# Redesigning a minibinder for bacterial pyrimidine/purine nucleoside phosphorylase

Target sequence: MAFPEKLTSVAIKVAANVYFDGAVVSRSVELPDGAKKTLGFMQRGQYEFNTRQAELMDIVSGSVEVMIPGADGPIRAVGGESFHVPADVEFAITVNEPTDYVCSFLPD

Starting binder: MAEREVERLAYELLRSLGTREADRIANRIWNLVKDDPELLFRAVTIMLRYYGRLSRYERRRLYRFIEYLVSGEGFRI

Predicted structure:
Amino acid sequence: MAFPEKLTSVAIKVAANVYFDGAVVSRSVELPDGAKKTLGFMQRGQYEFNTRQAELMDIVSGSVEVMIPGADGPIRAVGGESFHVPADVEFAITVNEPTDYVCSFLPD
Amino acid sequence: MAEREVERLAYELLRSLGTREADRIANRIWNLVKDDPELLFRAVTIMLRYYGRLSRYERRRLYRFIEYLVSGEGFRI
């Protein structure tokens, strides 16, 4: 498990991030040290997102296949696994089953 | 050339607001306008031109897309 079971003392943006008509929903949080994350949930489907900062994606539960520009092929991840996405790319994510994740935005 | 592509995508977005394809089109618009305020303004102007003809559901989706475009955050997971 690459992340804590609980986040404490966080600021949470009340308005959700909603994509693909509700198929992907996340909430933005800020930790006391200023670190920013989203906690999200994705229904089965295929989606595209983009990055401004590099990101660490921690899969809490579920199953995904990710296409990242420059990679030698798809990256697969299930619950308990993680992967990085470079800054300033568009990436495609295939969600094989309902998937729970934590995205961390990494400093440049 | 980017102006023509942004205009084409904005009209395509309006036609697609009932589907999940709309999010993909909005994301493409964001990639073209994210650092260009004039292109952003042009895209939003077209999106709002036909507001009165949209359903309540389509209007809600359009507002959310405009919010994402204007925020500078785009479609961040």

All structures and effects on binding here were a model's predictions, plausible guesses rather than measurements.

## Asn31Arg and Tyr68Arg

With Asn31Arg and Tyr68Arg, predicted target engagement was comparable to that of the starting binder. On binder helix 2, Arg31 turned a glancing contact into a hydrogen bond with target Asn50 and packing against Glu90. On helix 4, Arg68 did what the tyrosine had done, bonding to the backbone of target Val18 and lying against Tyr19. The starting binder remained the working design.

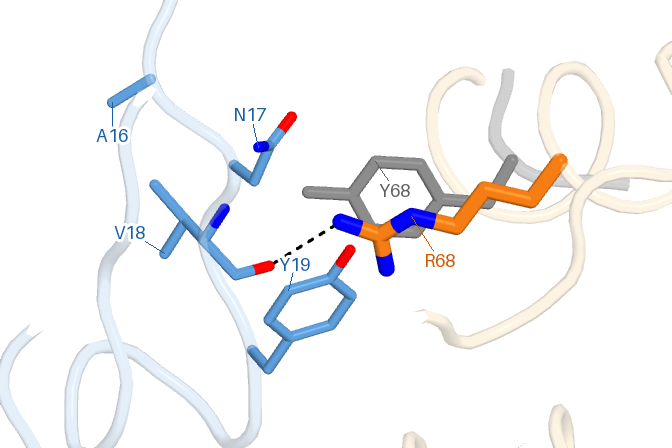
Tyr68Arg near target Val18 and Tyr19, with the old side chain gray, the new one orange and target residues blue. Dashes in these pictures mark polar contacts in a single prediction; some don't hold up in repeat predictions, and the text doesn't count them.

## Tyr68Ser and Arg76Tyr

Predicted affinity for the Tyr68Ser and Arg76Tyr candidate went down. Serine, probably too short to span the gap, lost target Val18 and Tyr19. In the binder's C-terminal tail, Tyr76 left target Gln53 and Phe105 for Asn50, Thr51 and Arg52, while Arg52 lost its contacts with binder Trp30 and Asp35. Either change could have been responsible, and neither was kept.

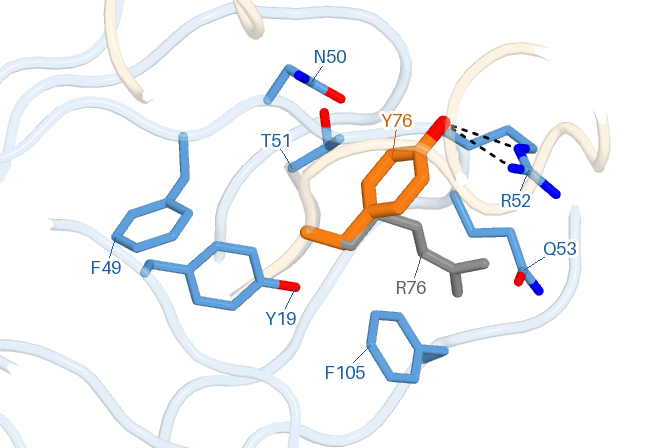
Arg76Tyr among target Asn50, Arg52, Gln53 and Phe105.

## Asp35Tyr and Ile77Asn

The Asp35Tyr and Ile77Asn candidate was expected to lose a great deal of affinity. Binder Asp35, in a loop, had formed a salt bridge with target Arg52, and the terminal Ile77 had nestled among target Phe49, Met57, Phe91, Tyr101 and Cys103. The candidate could not be placed reliably, but removing the charge and offering a polar amide to that greasy pocket were both plausible costs.

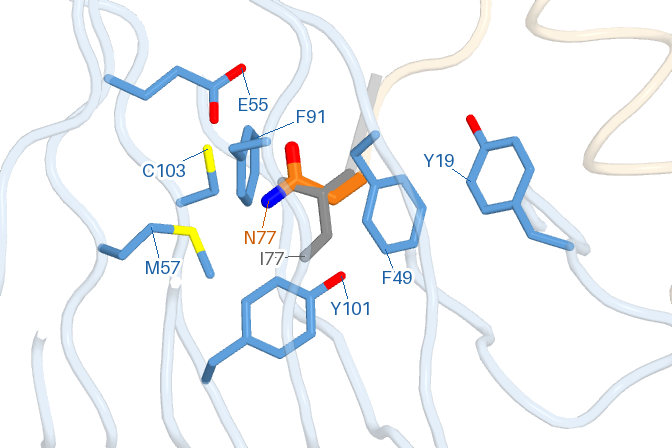
Ile77Asn with target Phe49, Met57, Phe91, Tyr101 and Cys103.

## Tyr57Met and Arg64Val

Tyr57Met and Arg64Val reduced modelled engagement relative to the working design. On binder helix 4, Tyr57 had hydrogen-bonded to target Asp21, and Arg64 had rested against target Val18. Neither replacement held a lasting contact, probably because methionine lacks a hydroxyl to donate that bond and valine lacks arginine's reach.

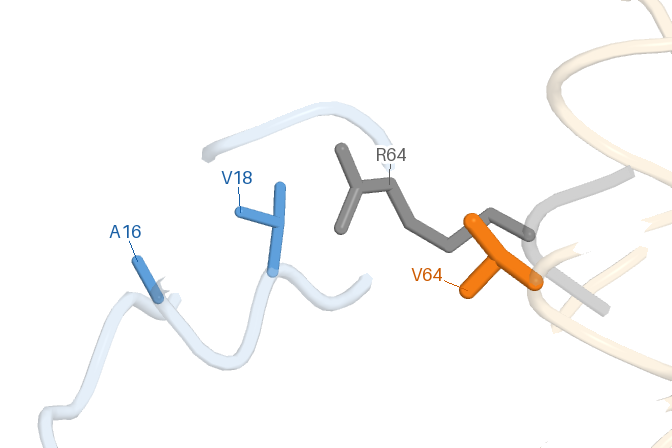
Arg64Val beside target Ala16 and Val18.

## Trp30His and Arg61Asp

Predicted affinity fell with Trp30His and Arg61Asp. The broad tryptophan ring on binder helix 2 had covered target Asn50 and Arg52, whereas the smaller histidine only grazed Asn50. The salt bridge from binder Asp35 to target Arg52 also disappeared. On helix 4, Arg61 had leaned on target Asp21, and its replacement lost that contact, perhaps because it was both short and negatively charged.

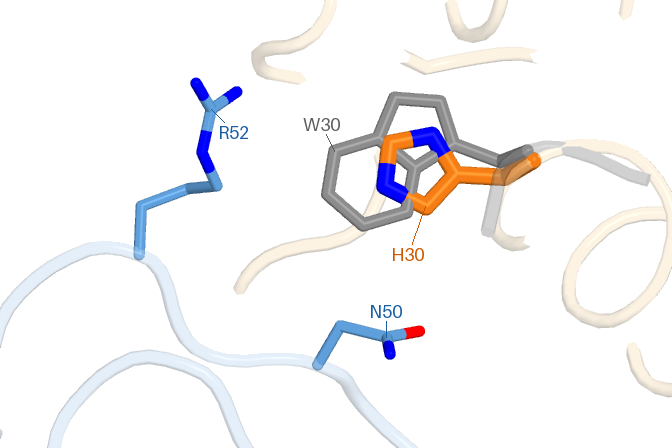
Trp30His next to target Asn50 and Arg52.

## Met1Asp and Asn31Arg

The Met1Asp and Asn31Arg candidate was expected to keep roughly the affinity of the working design. The binder's first residue had no stable target contact in either form. Arg31 again hydrogen-bonded to target Asn50 and lay against Glu90, but binder Asn27 switched its hydrogen bond from Glu90 to the backbone of target Glu48. The rearrangement brought no clear benefit and was not carried forward.

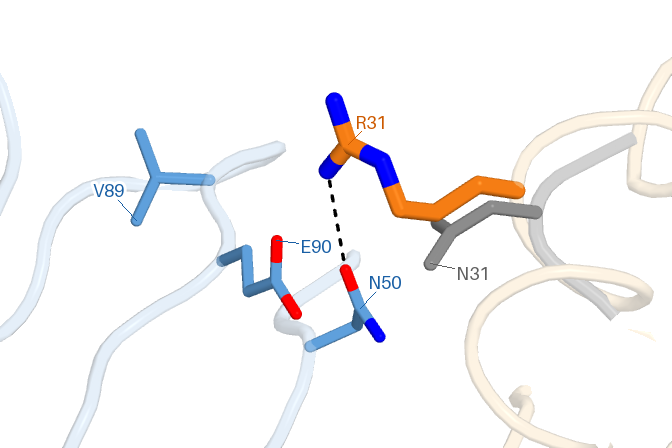
Asn31Arg near target Asn50, Val89 and Glu90.

## Phe75Leu and Arg76Lys

Phe75Leu and Arg76Lys left computed engagement about where it was. In the binder's tail, Leu75 preserved both the packing against target Tyr19 and the backbone pairing with Asn50. Lys76 kept the backbone bond to target Tyr19 and the contact with Phe105, though it lost arginine's hydrogen bond to Gln53. The tail seemed to tolerate similar chemistry here, but the working design stayed unchanged.

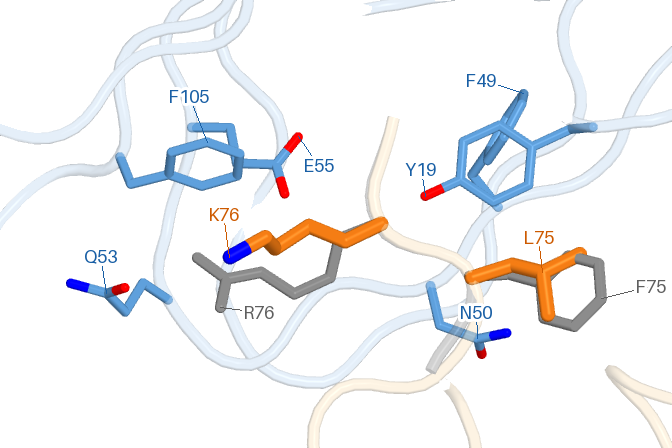
Phe75Leu and Arg76Lys with target Tyr19, Asn50, Gln53 and Phe105.

## Asp23Ser and Tyr57Phe

Predicted affinity dropped for the Asp23Ser and Tyr57Phe candidate. Both original residues had held the same target loop: Asp23, on binder helix 2, hydrogen-bonded to the backbone of Phe20, and binder Tyr57 to Asp21. No dependable binding arrangement emerged, so the loss of those bonds, through a shorter side chain and a missing hydroxyl, remained an inference.

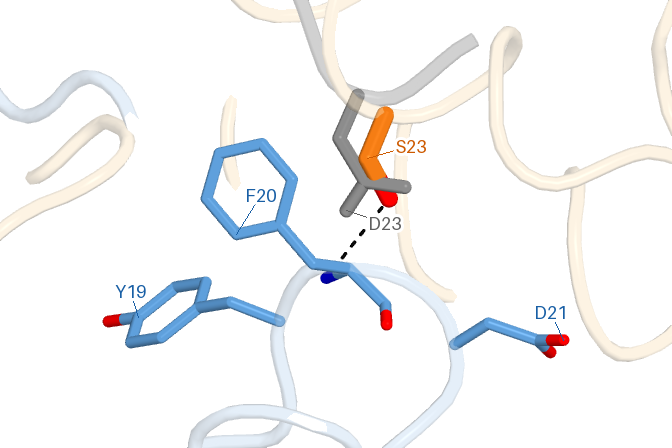
Asp23Ser beside target Tyr19, Phe20 and Asp21.

## Phe75His and Ile77Glu

The Phe75His and Ile77Glu candidate was predicted to lose affinity heavily. Its position on the target was uncertain, leaving only the old contacts as a guide. Binder Phe75 had lain against target Tyr19, and Ile77 had filled the hydrophobic pocket. Burying glutamate's charge there would be costly, although the more polar histidine may also have contributed.

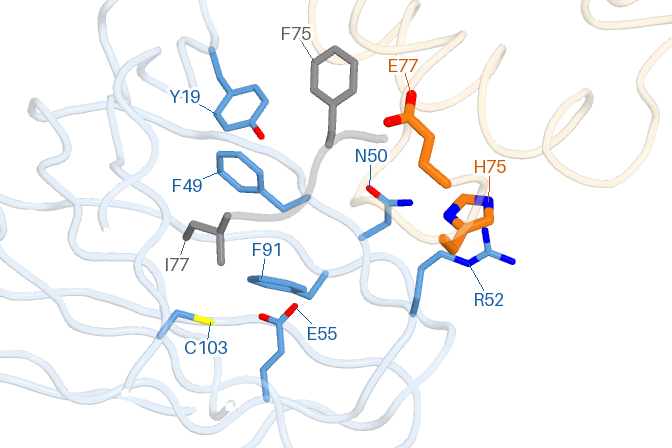
Phe75His and Ile77Glu, overlaid on the earlier design's pose, with target Tyr19, Phe49, Phe91 and Cys103.

## Arg20Gln and Phe75Pro

Arg20Gln and Phe75Pro improved predicted engagement. On binder helix 2, Arg20 had only brushed the target, whereas Gln20 settled against target Phe20 and hydrogen-bonded to its backbone. Pro75, which has no backbone NH, gave up the pairing with target Asn50 but packed against Tyr19, Phe49 and Asn50. The new bond, a stiffer tail or both may have helped, and the two changes entered the working design.

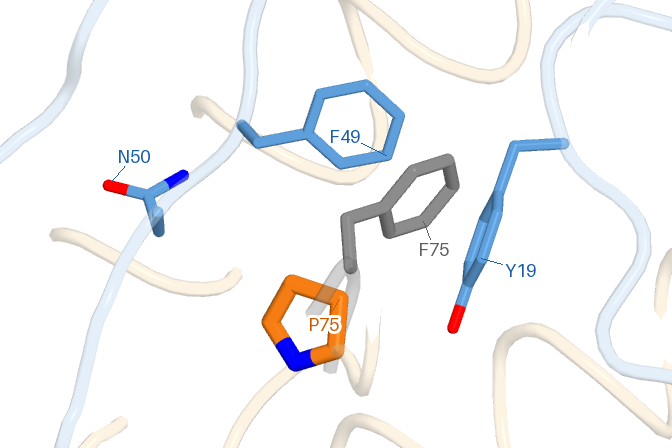
Phe75Pro with target Tyr19, Phe49 and Asn50.

## Asp23Val and Trp30His

Predicted affinity fell sharply with Asp23Val and Trp30His, and the model found no trustworthy placement. Valine's side chain could not reproduce the hydrogen bond from binder Asp23 to the backbone of target Phe20, and histidine offered less surface than Trp30 to target Asn50 and Arg52. Both positions had featured in earlier setbacks, although neither had been changed alone.

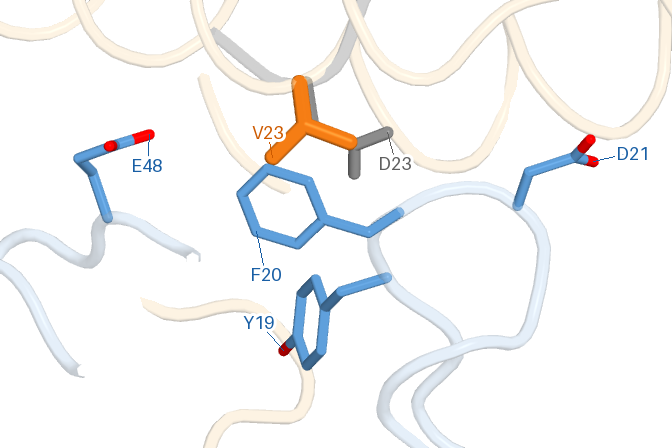
Asp23Val, overlaid on the earlier design's pose, near target Tyr19, Phe20, Asp21 and Glu48.

## Asn31Arg and Arg56Pro

The Asn31Arg and Arg56Pro candidate was expected to gain affinity. Binder Asn31 by now hydrogen-bonded to target Asn50, and arginine kept that bond while adding packing. Position 56, on helix 4, made no lasting target contact before or after, yet salt bridges appeared from binder Arg61 to target Asp21 and from binder Glu73 to target Lys36. Since earlier candidates with Arg31 had made little difference, the proline or the altered background may have mattered. Both changes were kept.

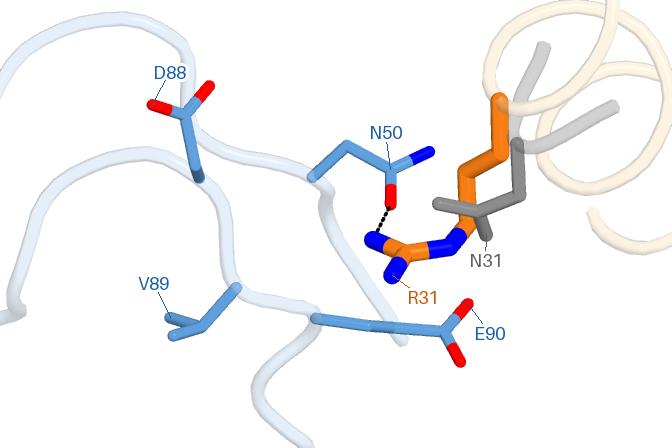
Asn31Arg among target Asn50, Asp88 and Glu90.

## Arg31Asp and Tyr57His

Arg31Asp and Tyr57His greatly reduced modelled engagement. Binder Asp31 lost arginine's hold on target Asn50 and placed a negative charge close to Glu90. On helix 4, His57 only skimmed target Asp21, to which the tyrosine had hydrogen-bonded. Repulsion from Glu90 was a likely cause, though this pair could not separate the two effects.

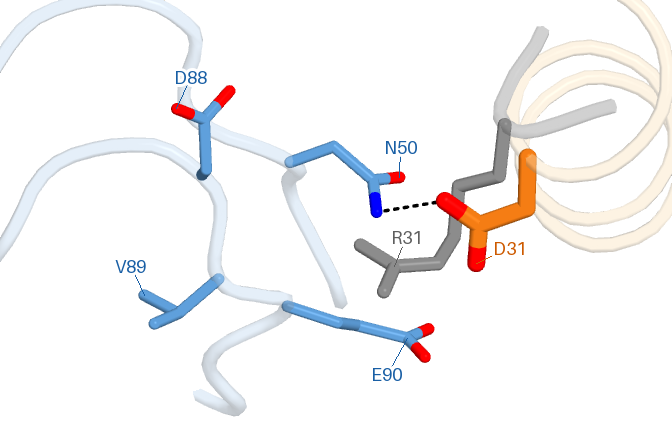
Arg31Asp among target Asn50, Asp88 and Glu90.

## Ala26Leu and Tyr57His

Predicted affinity went up with Ala26Leu and Tyr57His. This time binder His57 kept the hydrogen bond to target Asp21, casting more suspicion on Asp31 in the previous candidate. Leu26, like the alanine, had no steady contact with the target, but it may have adjusted how helix 2 sat. Along that helix, Arg31 traded its bond to target Asn50 for a salt bridge with Glu90, and Lys34 paired with target Asp88. Both changes joined the working design.

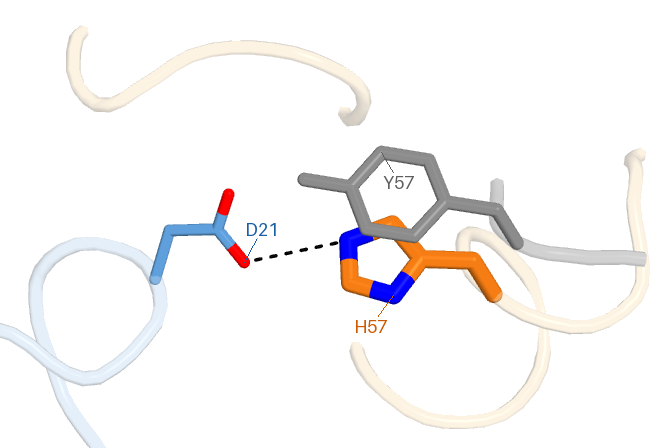
Tyr57His beside target Asp21.

## Leu13Ser and Asp35Glu

The Leu13Ser and Asp35Glu candidate was expected to lose much of its affinity. Despite keeping the charge, the longer Glu35 failed to preserve the salt bridge with target Arg52. Position 13, on binder helix 1, held no target contact in either form, but serine may have loosened the binder's own packing. Consistent with that, helix 4 lost contacts with target Asp21 and Lys13.

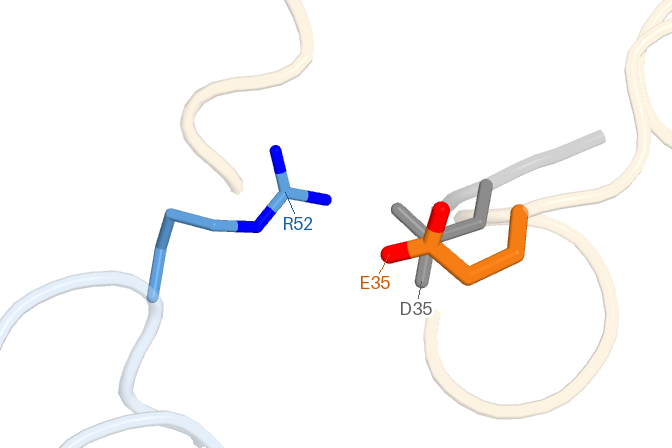
Asp35Glu next to target Arg52.

## Leu13Ser and Arg53Glu

Leu13Ser and Arg53Glu cut computed engagement severely. Neither position, on binder helices 1 and 3, steadily touched the target before or after, so direct contacts did not explain the result. Elsewhere, binder Arg31, His57 and Ile77 lost bonds to target Glu90, Asp21 and Thr38, respectively. A second large decline with Ser13 suggested, without proving, a structural role for the leucine.

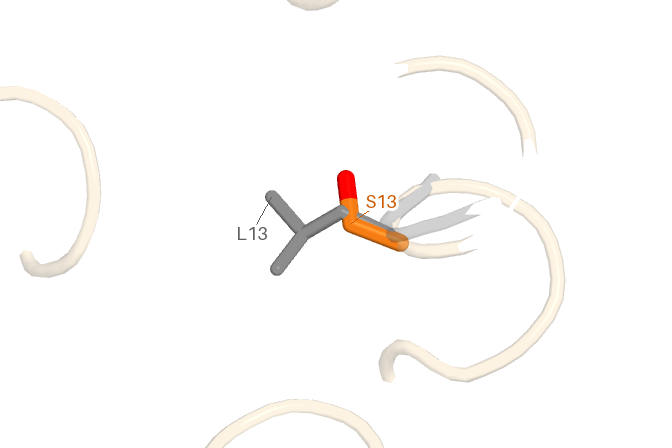
Leu13Ser, with no target residue near enough to be drawn.

## Glu73Leu and Arg76Lys

Predicted affinity declined with Glu73Leu and Arg76Lys. In the binder's tail, Leu73 rested against target Arg52, which the glutamate had scarcely reached. Lys76 again kept target Tyr19 and Phe105 but lost the bond to Gln53. Because lysine had been tolerated earlier, removing a negative charge near Arg52 may have been the cost, though the background also differed. Neither change was kept.

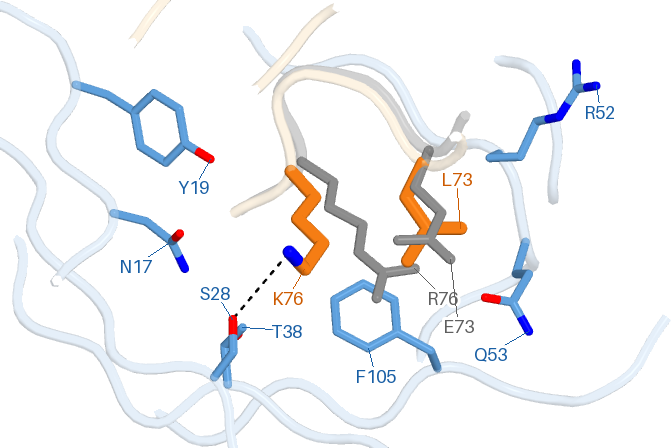
Glu73Leu and Arg76Lys with target Tyr19, Arg52, Gln53 and Phe105.

## The final design and what this target wants

The best design carried Arg20Gln, Ala26Leu, Asn31Arg, Arg56Pro, Tyr57His and Phe75Pro. It was predicted to bind far better than the starting binder, with a confidently modelled interface.

Final sequence: MAEREVERLAYELLRSLGTQEADRILNRIWRLVKDDPELLFRAVTIMLRYYGRLSPHERRRLYRFIEYLVSGEGPRI

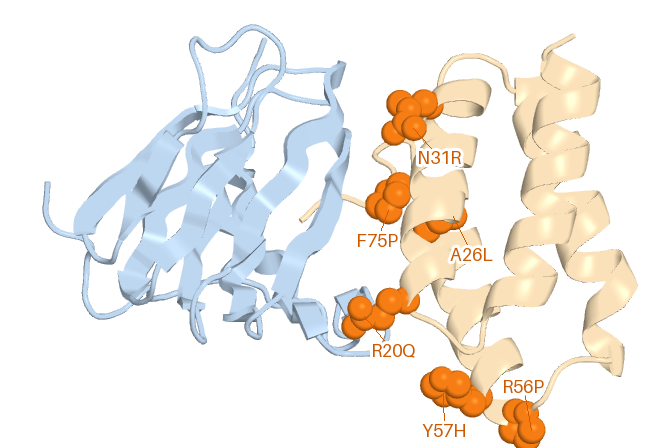
The final complex, with the target pale blue, the binder pale orange and side chains that differ from the start as orange spheres.

The predictions favored a binder tail that placed hydrophobic Ile77 in the target pocket of Phe49, Met57, Phe91, Tyr101 and Cys103, with a long side chain such as Arg76 reaching target Gln53 and Phe105. At the target's Phe20 and Asp21 loop, they favored hydrogen-bonding partners: binder Gln20, Asp23, and histidine or tyrosine at 57. Long side chains at binder positions 61, 64 and 68 reached target Asp21, Val18 and Tyr19.

Elsewhere, the favored pattern was a broad ring and complementary charges. Binder Trp30 covered target Asn50, binder Arg31 and Lys34 faced the acidic Glu90 and Asp88, and the short binder Asp35 paired with target Arg52.

Because changes came in pairs, individual roles remained inferences. Still, the predictions argued against a polar or charged residue at binder position 77, an acid at 31, shorter side chains at 30, 61, 64 or 68, and replacing Asp23 or Asp35. They also favored keeping binder Leu13 hydrophobic, even though it lay outside the interface.